An antibody Fv modelled against a Peptoniphilus nitroreductase family protein

A tyrosine stood at the end of one helix of the target, just before an alanine and a proline led into a loop. Tyrosine offers both a flat ring to pack against and a hydroxyl for hydrogen bonding. This one belonged to a nitroreductase family protein from Peptoniphilus, of which the sequence here may be a single domain.

Target: MEINNFETLENYGVFDVFSSVRYAPSHKNFQPWRFVLKGSEVHAYMVKSDEDSRSLIDMGVILFYMEEMLKTMGIEKKWTIDLKDDGKYYYIGSFTL

Starting antibody Fv: VH: EVQLLESGGDLIQPGGSLRLSCAASGVTFSNKLMSWVRQAPGKGLEWVSIILSFGVTNYADSVKGRFTISRDNSKNTLYLQMHSLRAEDTAVYYCARIRFGSGMDVWGKGTTVTVSS VL: DIVMTQSPSFLSASVGDRVTITCRASQGIGSYLAWYQQKPGKAPKLLIQAASKLRSGVPSRFSGSGSGTEFTLTISSLQPEDFATYYCQQHDYLPFTFGQGTKVEIK

A model of the two together, with the target as the first chain:
């Protein structure tokens, strides 16, 4: 797992949102999402597999789910999508807390 | 003080159905992550199901398609609807609150389900 | 699925002893590890979250350490109320998985 900044998420009051996102269902339980926190920037990656097209659907769902959960907490942020092949992973996008 | 209390456990024959309830006091369930965990007699702990914010759910493979987790926020109550029960479903069933993704910080006292001919 | 393996499965000890329980994960789980205490006929109780953070109200004789694949729960001076079964649990990925438990008994 690539992100482990519990204290930063807790300081922004969003720890429960990221915990919910972490455990969301996915195709064959692949759990293809990886989130990296760089300062206050949240970056989303997808693990590559033979099921990439299904994993991309899972990514779309999880990014939307995160936006909606943050909104219930008064945090209105939208993902900036920037699809890139980043070697071991696909990079999907980011937003700033 | 936060308390969770399970109910609905019973003795039932294979193929039967039961609905477990978990009533909360001292806390509001709204938007909290809740889980069911079971423990067979003399055995360890096994995760069963989780319900996330907005009612999204996930299940252990051993119960997928037979069990349904749900909650009623107006009644501050978590449910586990169980169908097609098998002998291997015999266990004490606990409900638990999950906080900060760090594990299960509040547990109920458990309710016993026995599936036997 | 991430397999959690505890060592030892049974431990016989006297009051005042230092007790060490090891938990190993079949793959790296960072610090997404919790320790629970369970007494006979009772529900589990969270002792330690995030591998090393003591839950409020847990005596300071309990400590946790480790990251990645190997974790340790230590009781520095065993008390009569500490005789119980201890479980580790990973919460990095679903399904959540528990170690098989370590029963600490009176010698």
């Amino acid at each position: 797992m690539e992100i482990n900044n519990f204290e930063t998420l807790e300081n922004y009051g969003v720890f429960d949102v990221f915990s919910s996102v972490r455990y969301a269902p996915s195709h064959k339980n692949f759990q293809p999402w990886r989130f990296v926190l760089k300062g206050s920037e949240v970056h989303a990656y997808m693990v590559k597999s033979d099921e990439d097209s299904r994993s991309l659907i899972d990514m779309g769902v999880i990014l939307f789910y995160m936006e909606e959960m943050l909104k219930t907490m008064g945090i209105e942020k939208k993902w900036t999508i920037d699809l890139k092949d980043d070697g071991k992973y696909y990079y999907i996008g980011s937003f700033t807390l | 003080e936060v308390q969770l209390l399970e109910s609905g456990g019973d003795l039932i024959q294979p193929g039967g159905s039961l609905r477990l309830s978990c009533a909360a006091s001292g806390v509001t369930f709204s938007n909290k992550l809740m889980s069911w965990v079971r423990q067979a007699p003399g055995k360890g702990l096994e995760w069963v199901s989780i319900i996330l914010s907005f009612g999204v759910t996930n299940y252990a493979d051993s119960v997928k398609g037979r069990f349904t987790i749900s909650r009623d926020n107006s009644k501050n109550t978590l449910y586990l609807q169980m169908h097609s029960l098998r002998a291997e479903d015999t266990a004490v069933y606990y409900c638990a609150r999950i906080r900060f993704g760090s594990g299960m910080d509040v547990w109920g006292k458990g309710t016993t389900v026995t599936v036997s001919s | 699925d991430i397999v959690m393996t505890q060592s030892p499965s049974f431990l016989s000890a006297s009051v005042g002893d230092r007790v060490t329980i090891t938990c190993r994960a079949s793959q790296g789980i960072g610090s997404y590890l919790a320790w629970y205490q369970q007494k006979p006929g009772k529900a589990p109780k969270l002792l330690i979250q995030a591998a090393s953070k003591l839950r409020s109200g847990v005596p300071s004789r309990f400590s946790g350490s480790g990251s990645g694949t190997e974790f340790t729960l230590t009781i520095s001076s065993l008390q009569p109320e500490d005789f119980a079964t201890y479980y580790c649990q990973q919460h990095d990925y679903l399904p959540f998985t528990f170690g098989q438990g370590t029963k600490v008994e009176i010698k």

Residues were numbered sequentially along each chain, not by an antibody scheme; those marked heavy or light belong to the antibody. All structures and effects described here were computed predictions about the interface, not measurements. The starting design, which had no reliable placement on the target, served as the first running best.

The first mutant combined heavy Leu33 to Tyr, in CDR-H1, with heavy Leu52 to Phe, in CDR-H2, and was predicted to bind more weakly. Both mutations put rings in place of branched aliphatic side chains, but with neither design reliably docked, no contact could explain the loss.

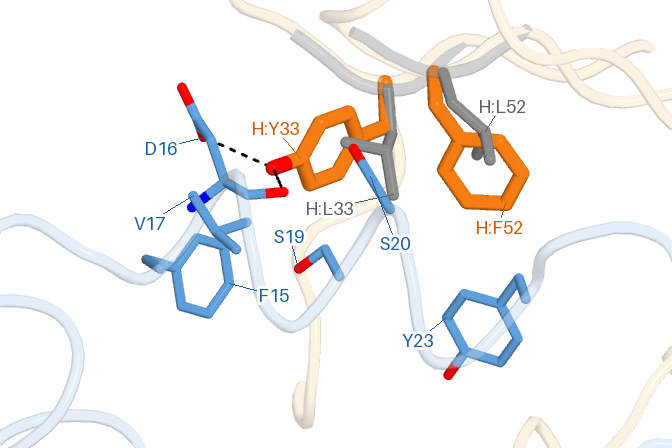
Heavy Leu33 to Tyr and Leu52 to Phe, the old binder overlaid on the new pose, with old side chains gray, new ones orange and target residues, including Ser19, Ser20 and Tyr23, blue. These views use one predicted model apiece and draw its polar contacts as dashes; a bond that most other predictions lack is treated as absent in the text.

Heavy Leu33 to Val alone left predicted affinity about the same. Shortening this hydrophobic side chain did not settle the antibody's position.

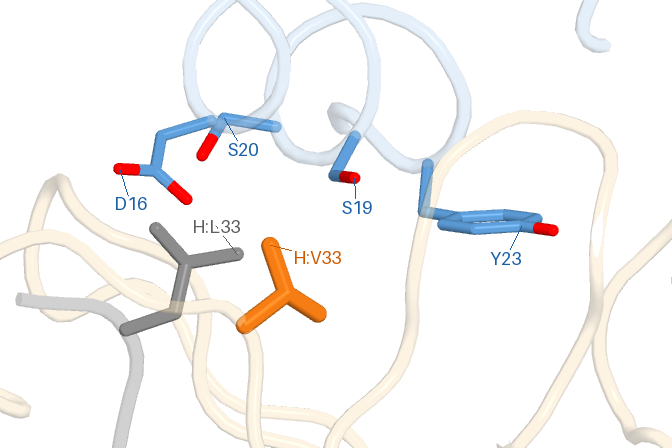
Heavy Leu33 to Val, with target Asp16, Ser19, Ser20 and Tyr23.

With heavy Leu33 to Phe and light Tyr32 to Val, in CDR-L1, the modelled interface deteriorated. One loop gained a ring and another lost one, and the pose remained uncertain.

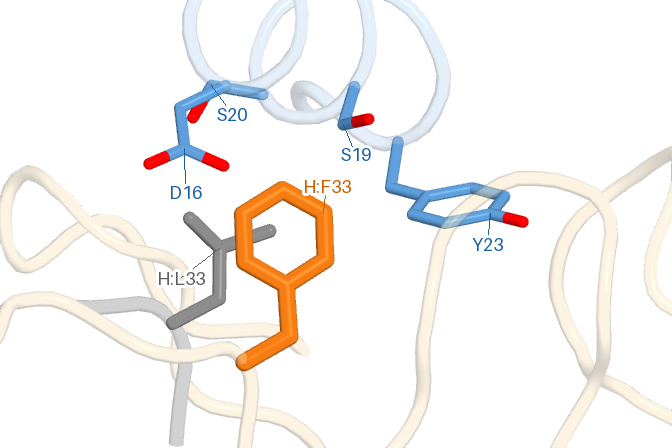
Heavy Leu33 to Phe, with target Asp16, Ser19, Ser20 and Tyr23.

Light His91 to Val and light Phe96 to Met made little difference to predicted binding. Replacing these two CDR-L3 rings yielded no trustworthy contacts.

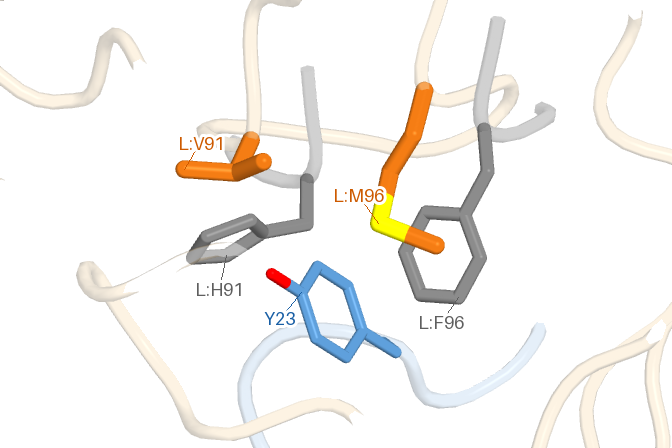
Light His91 to Val and Phe96 to Met, with target Tyr23.

Pairing heavy Leu33 to Tyr with heavy Asn58 to Tyr, in CDR-H2, was expected to hurt. The added aromatic surface found no definite place on the target.

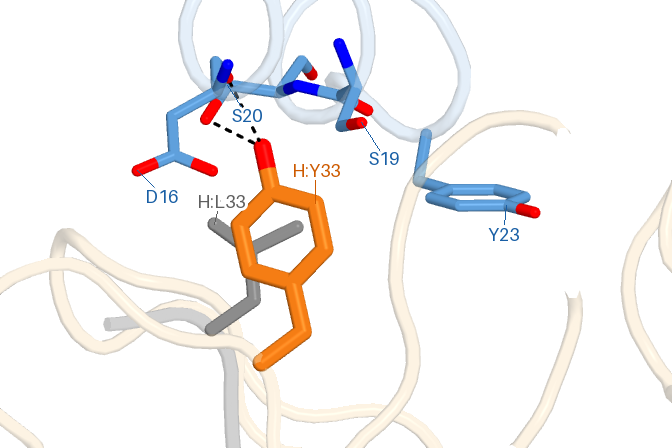
Heavy Leu33 to Tyr, with target Asp16, Ser19, Ser20 and Tyr23.

Heavy Lys32 to Ser left the modelled interface about as it was. CDR-H1 lost a long, positive side chain, and the docking stayed unresolved.

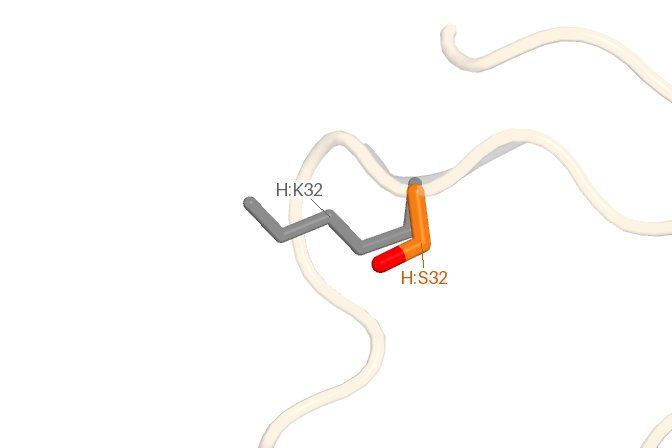
Heavy Lys32 to Ser, the old binder overlaid on the new pose, with no target residue near enough to draw.

Predicted affinity decreased with heavy Leu52 to His and heavy Gly101 to Ser, in CDR-H3. Both added polarity, but without a dependable pose the cause was unclear.

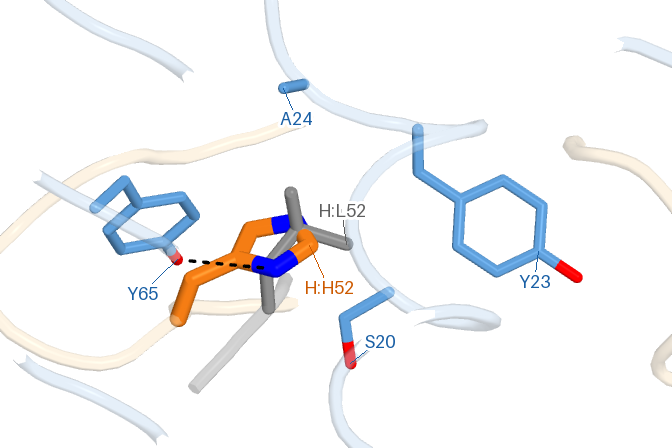
Heavy Leu52 to His, with target Ser20, Tyr23, Ala24 and Tyr65.

Heavy Arg99 to Asp with light Phe96 to Asn was expected neither to help nor to hurt. Even a charge reversal in CDR-H3 hardly registered, though in a design without a settled pose that said little about either residue's value.

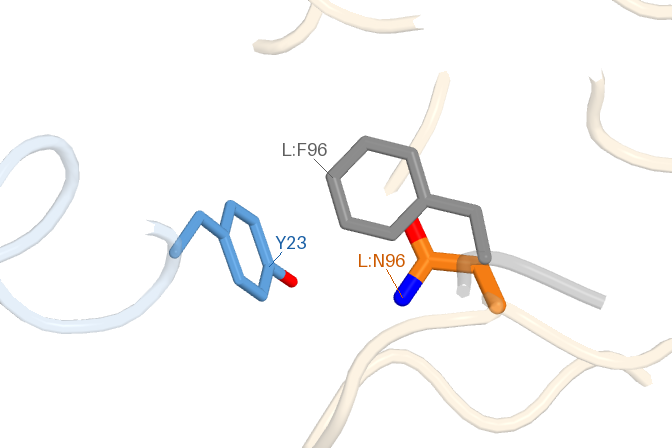
Light Phe96 to Asn, with target Tyr23.

The mutant carrying heavy Leu33 to Arg and light Tyr32 to Gly was predicted to bind more weakly. Its placement was also unreliable. Every larger residue tried at heavy 33 had accompanied a loss, hinting at limited room, but always alongside another mutation.

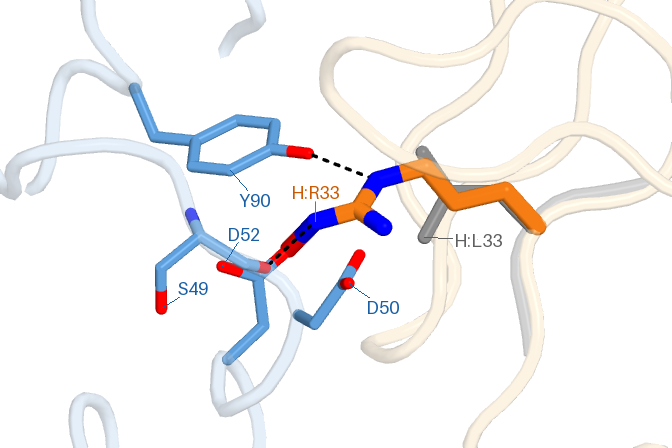
Heavy Leu33 to Arg, the old binder overlaid on the new pose, with target Ser49, Asp50, Asp52 and Tyr90.

Light Ser31 to Arg and light Tyr93 to Ile left predicted affinity essentially unchanged. Adding a charge to CDR-L1 and removing a ring from CDR-L3 gave no credible pose, so the starting design remained the running best.

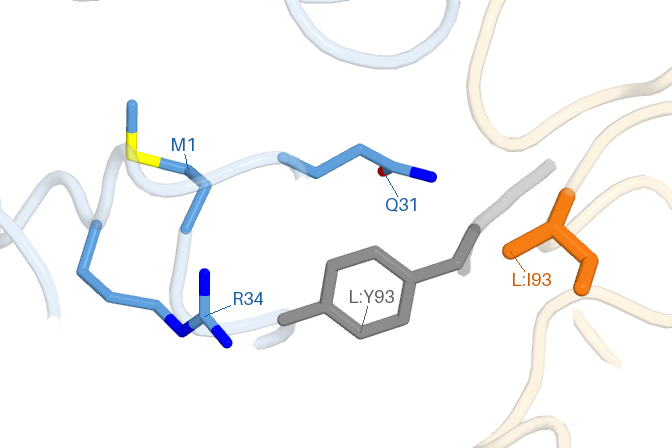
Light Tyr93 to Ile, with target Met1, Gln31 and Arg34.

With heavy Leu33 to Val and heavy Ser53 to Ala, the modelled interface improved greatly, and this mutant became the running best. The antibody now had a well-defined pose. Heavy Val33 lay against target Ser19 and Ser20, while heavy Ala53, in CDR-H2, packed against target Tyr65 and Met69 and made backbone hydrogen bonds with Ser20 and Tyr65. A methyl group plausibly suited that partly hydrophobic patch better than a hydroxyl. Since Val33 alone had changed little, the alanine evidently mattered, but whether it needed the valine was untested.

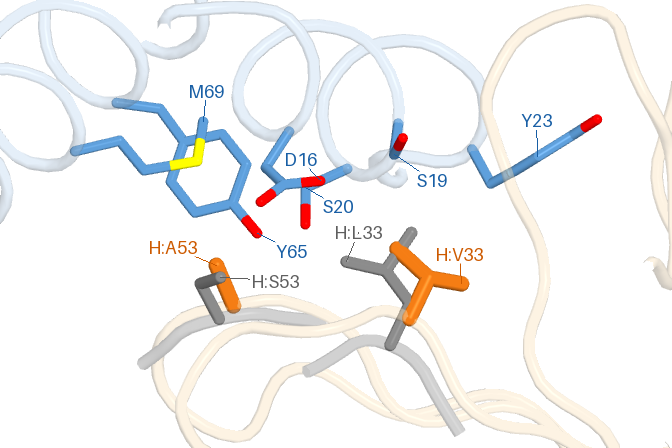
Heavy Ser53 to Ala and Leu33 to Val, with target Ser19, Ser20, Tyr65 and Met69.

Heavy Ile98 to Phe and heavy Phe100 to Met increased predicted affinity, and both CDR-H3 mutations were carried forward. Heavy Ile98 had only grazed target Ser19 and Tyr23, whereas the phenylalanine rested against Tyr23. Heavy Met100 kept its predecessor's contacts with target Phe6, Phe15, Phe18, Ser19 and Arg22 and added Tyr23, while giving up Met1, Ile3, Leu9 and a backbone hydrogen bond with Ser19. A flexible methionine may have fitted well among these rings, although the two mutations were never separated.

Nearby, heavy Ala53 and Phe54 gained contact with target Asp16, and heavy Phe54 also with Val17. Heavy Lys32 lost its salt bridge to Asp16, and heavy Val33 left Ser19.

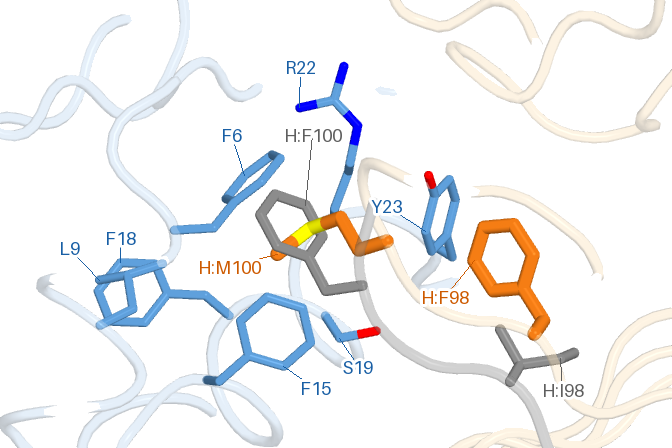
Heavy Phe100 to Met and Ile98 to Phe, with target Phe6, Phe15, Phe18, Arg22 and Tyr23.

Heavy Gly101 to Ala decreased predicted affinity and was not kept. The glycine had just brushed target Phe6; the alanine packed against it, while heavy Phe54 lost contact with Asp16. Closer contact thus brought no benefit, perhaps because the loop needed glycine's small size or backbone freedom.

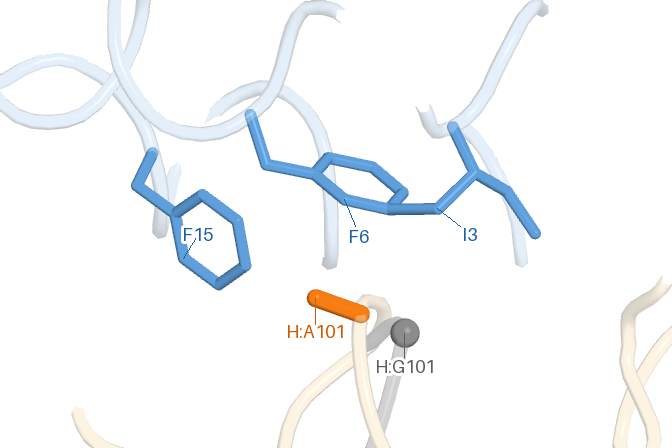
Heavy Gly101 to Ala, with target Ile3, Phe6 and Phe15.

Heavy Leu52 to Tyr with heavy Arg99 to His was predicted to bind far more weakly. In the running best, heavy Leu52 sat against target Ser20 and Tyr23, and heavy Arg99 formed a salt bridge with Glu10 and lay along Phe15. The mutant no longer docked reliably. A ring may have crowded the leucine's space, or the shorter, mostly neutral histidine may have failed to replace the ion pair.

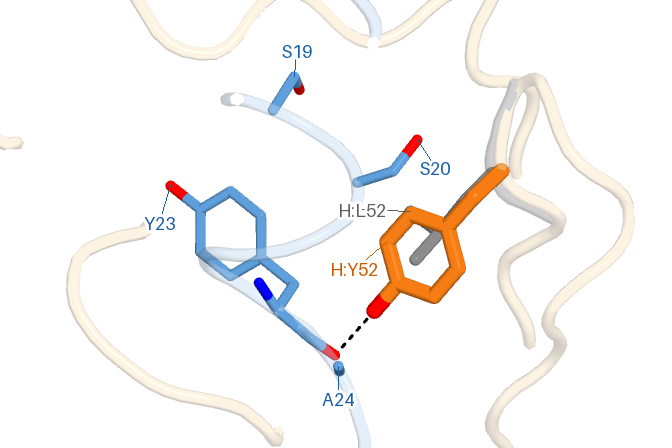
Heavy Leu52 to Tyr, with target Ser19, Ser20, Tyr23 and Ala24.

The modelled interface deteriorated sharply with heavy Gly101 to Ile and light Tyr93 to Asp. Light Tyr93 had packed against target Gln31 and Arg34 and hydrogen-bonded to Arg34; the short aspartate merely skimmed Asn29, forming no salt bridge with the arginine. Heavy Ile101 pressed against target Phe6 and Phe15. Heavy Ala53 and Phe54 lost their contacts with the Asp16 and Val17 patch, while heavy Lys32 regained its salt bridge and heavy Asn31 reached Met73. Both crowding and the missing ring could have contributed, and the running best stood.

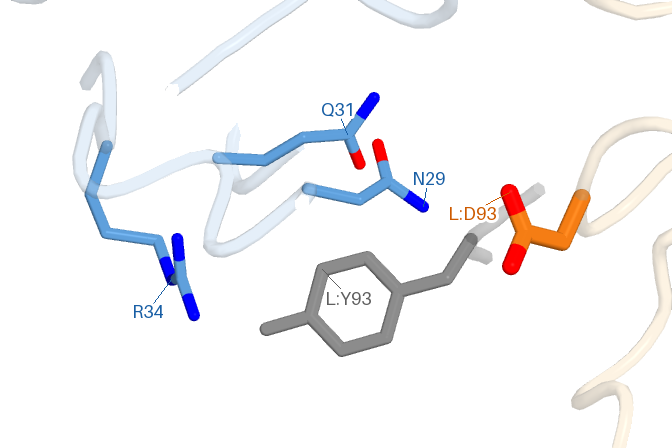
Light Tyr93 to Asp, with target Asn29, Gln31 and Arg34.

Heavy Val56 to Leu was predicted to bind more tightly and became the running best. The valine had contacted target Pro25 and Tyr65; the leucine kept Tyr65 and exchanged Pro25 for Ala24. Heavy Asn58 now met Pro25 and hydrogen-bonded to the backbone of target Tyr23. The longer side chain may have seated CDR-H2 better against this turn out of the helix.

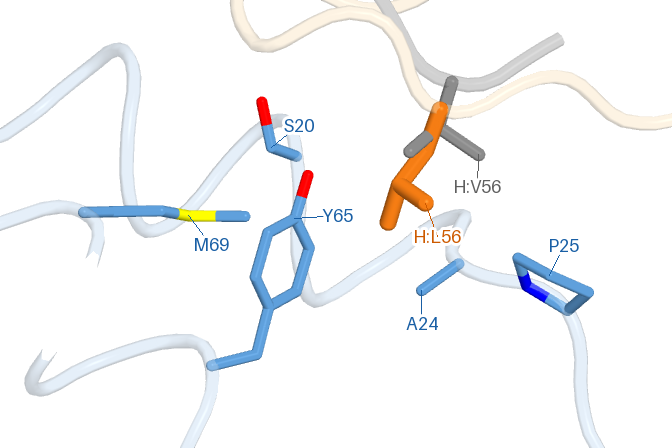
Heavy Val56 to Leu, with target Ala24, Pro25 and Tyr65.

That mutant was the best overall, with a confidently modelled interface and much tighter predicted binding than the start. It carried five mutations, all in the heavy chain: Leu33 to Val, Ser53 to Ala, Val56 to Leu, Ile98 to Phe and Phe100 to Met.

Final design: VH: EVQLLESGGDLIQPGGSLRLSCAASGVTFSNKVMSWVRQAPGKGLEWVSIILAFGLTNYADSVKGRFTISRDNSKNTLYLQMHSLRAEDTAVYYCARFRMGSGMDVWGKGTTVTVSS VL: DIVMTQSPSFLSASVGDRVTITCRASQGIGSYLAWYQQKPGKAPKLLIQAASKLRSGVPSRFSGSGSGTEFTLTISSLQPEDFATYYCQQHDYLPFTFGQGTKVEIK

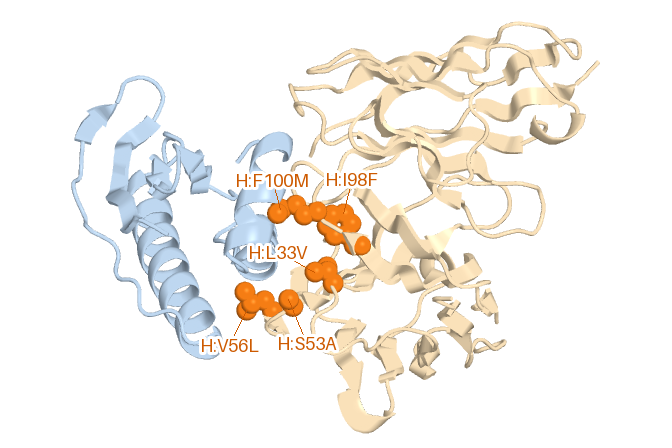
The whole final complex, target pale blue and binder pale orange, with side chains that differ from the start as orange spheres.

The predictions favored surrounding target Tyr23 with hydrophobic side chains, here heavy Leu52, Phe98 and Met100 and light Leu94 and Phe96, with heavy Met100 also reaching the target's cluster of phenylalanines. They favored a small nonpolar residue at heavy 53 and leucine at heavy 56, beside heavy Phe54, which covered target Val17, Met69 and Met73. Polar contacts completed the model, though none was tested in isolation: heavy Arg99 with target Glu10, light Asp92 and Tyr32 with Arg22, and heavy Asn58 and light His91 with Tyr23. Light Tyr93 laid its ring along target Arg22, Gln31 and Arg34.

The clearest change to avoid was adding a side chain at heavy Gly101. On the weaker evidence of paired mutations, the predictions also disfavored large residues at heavy 33, rings at heavy 52, and giving up heavy Arg99 or light Tyr93 once the antibody had docked.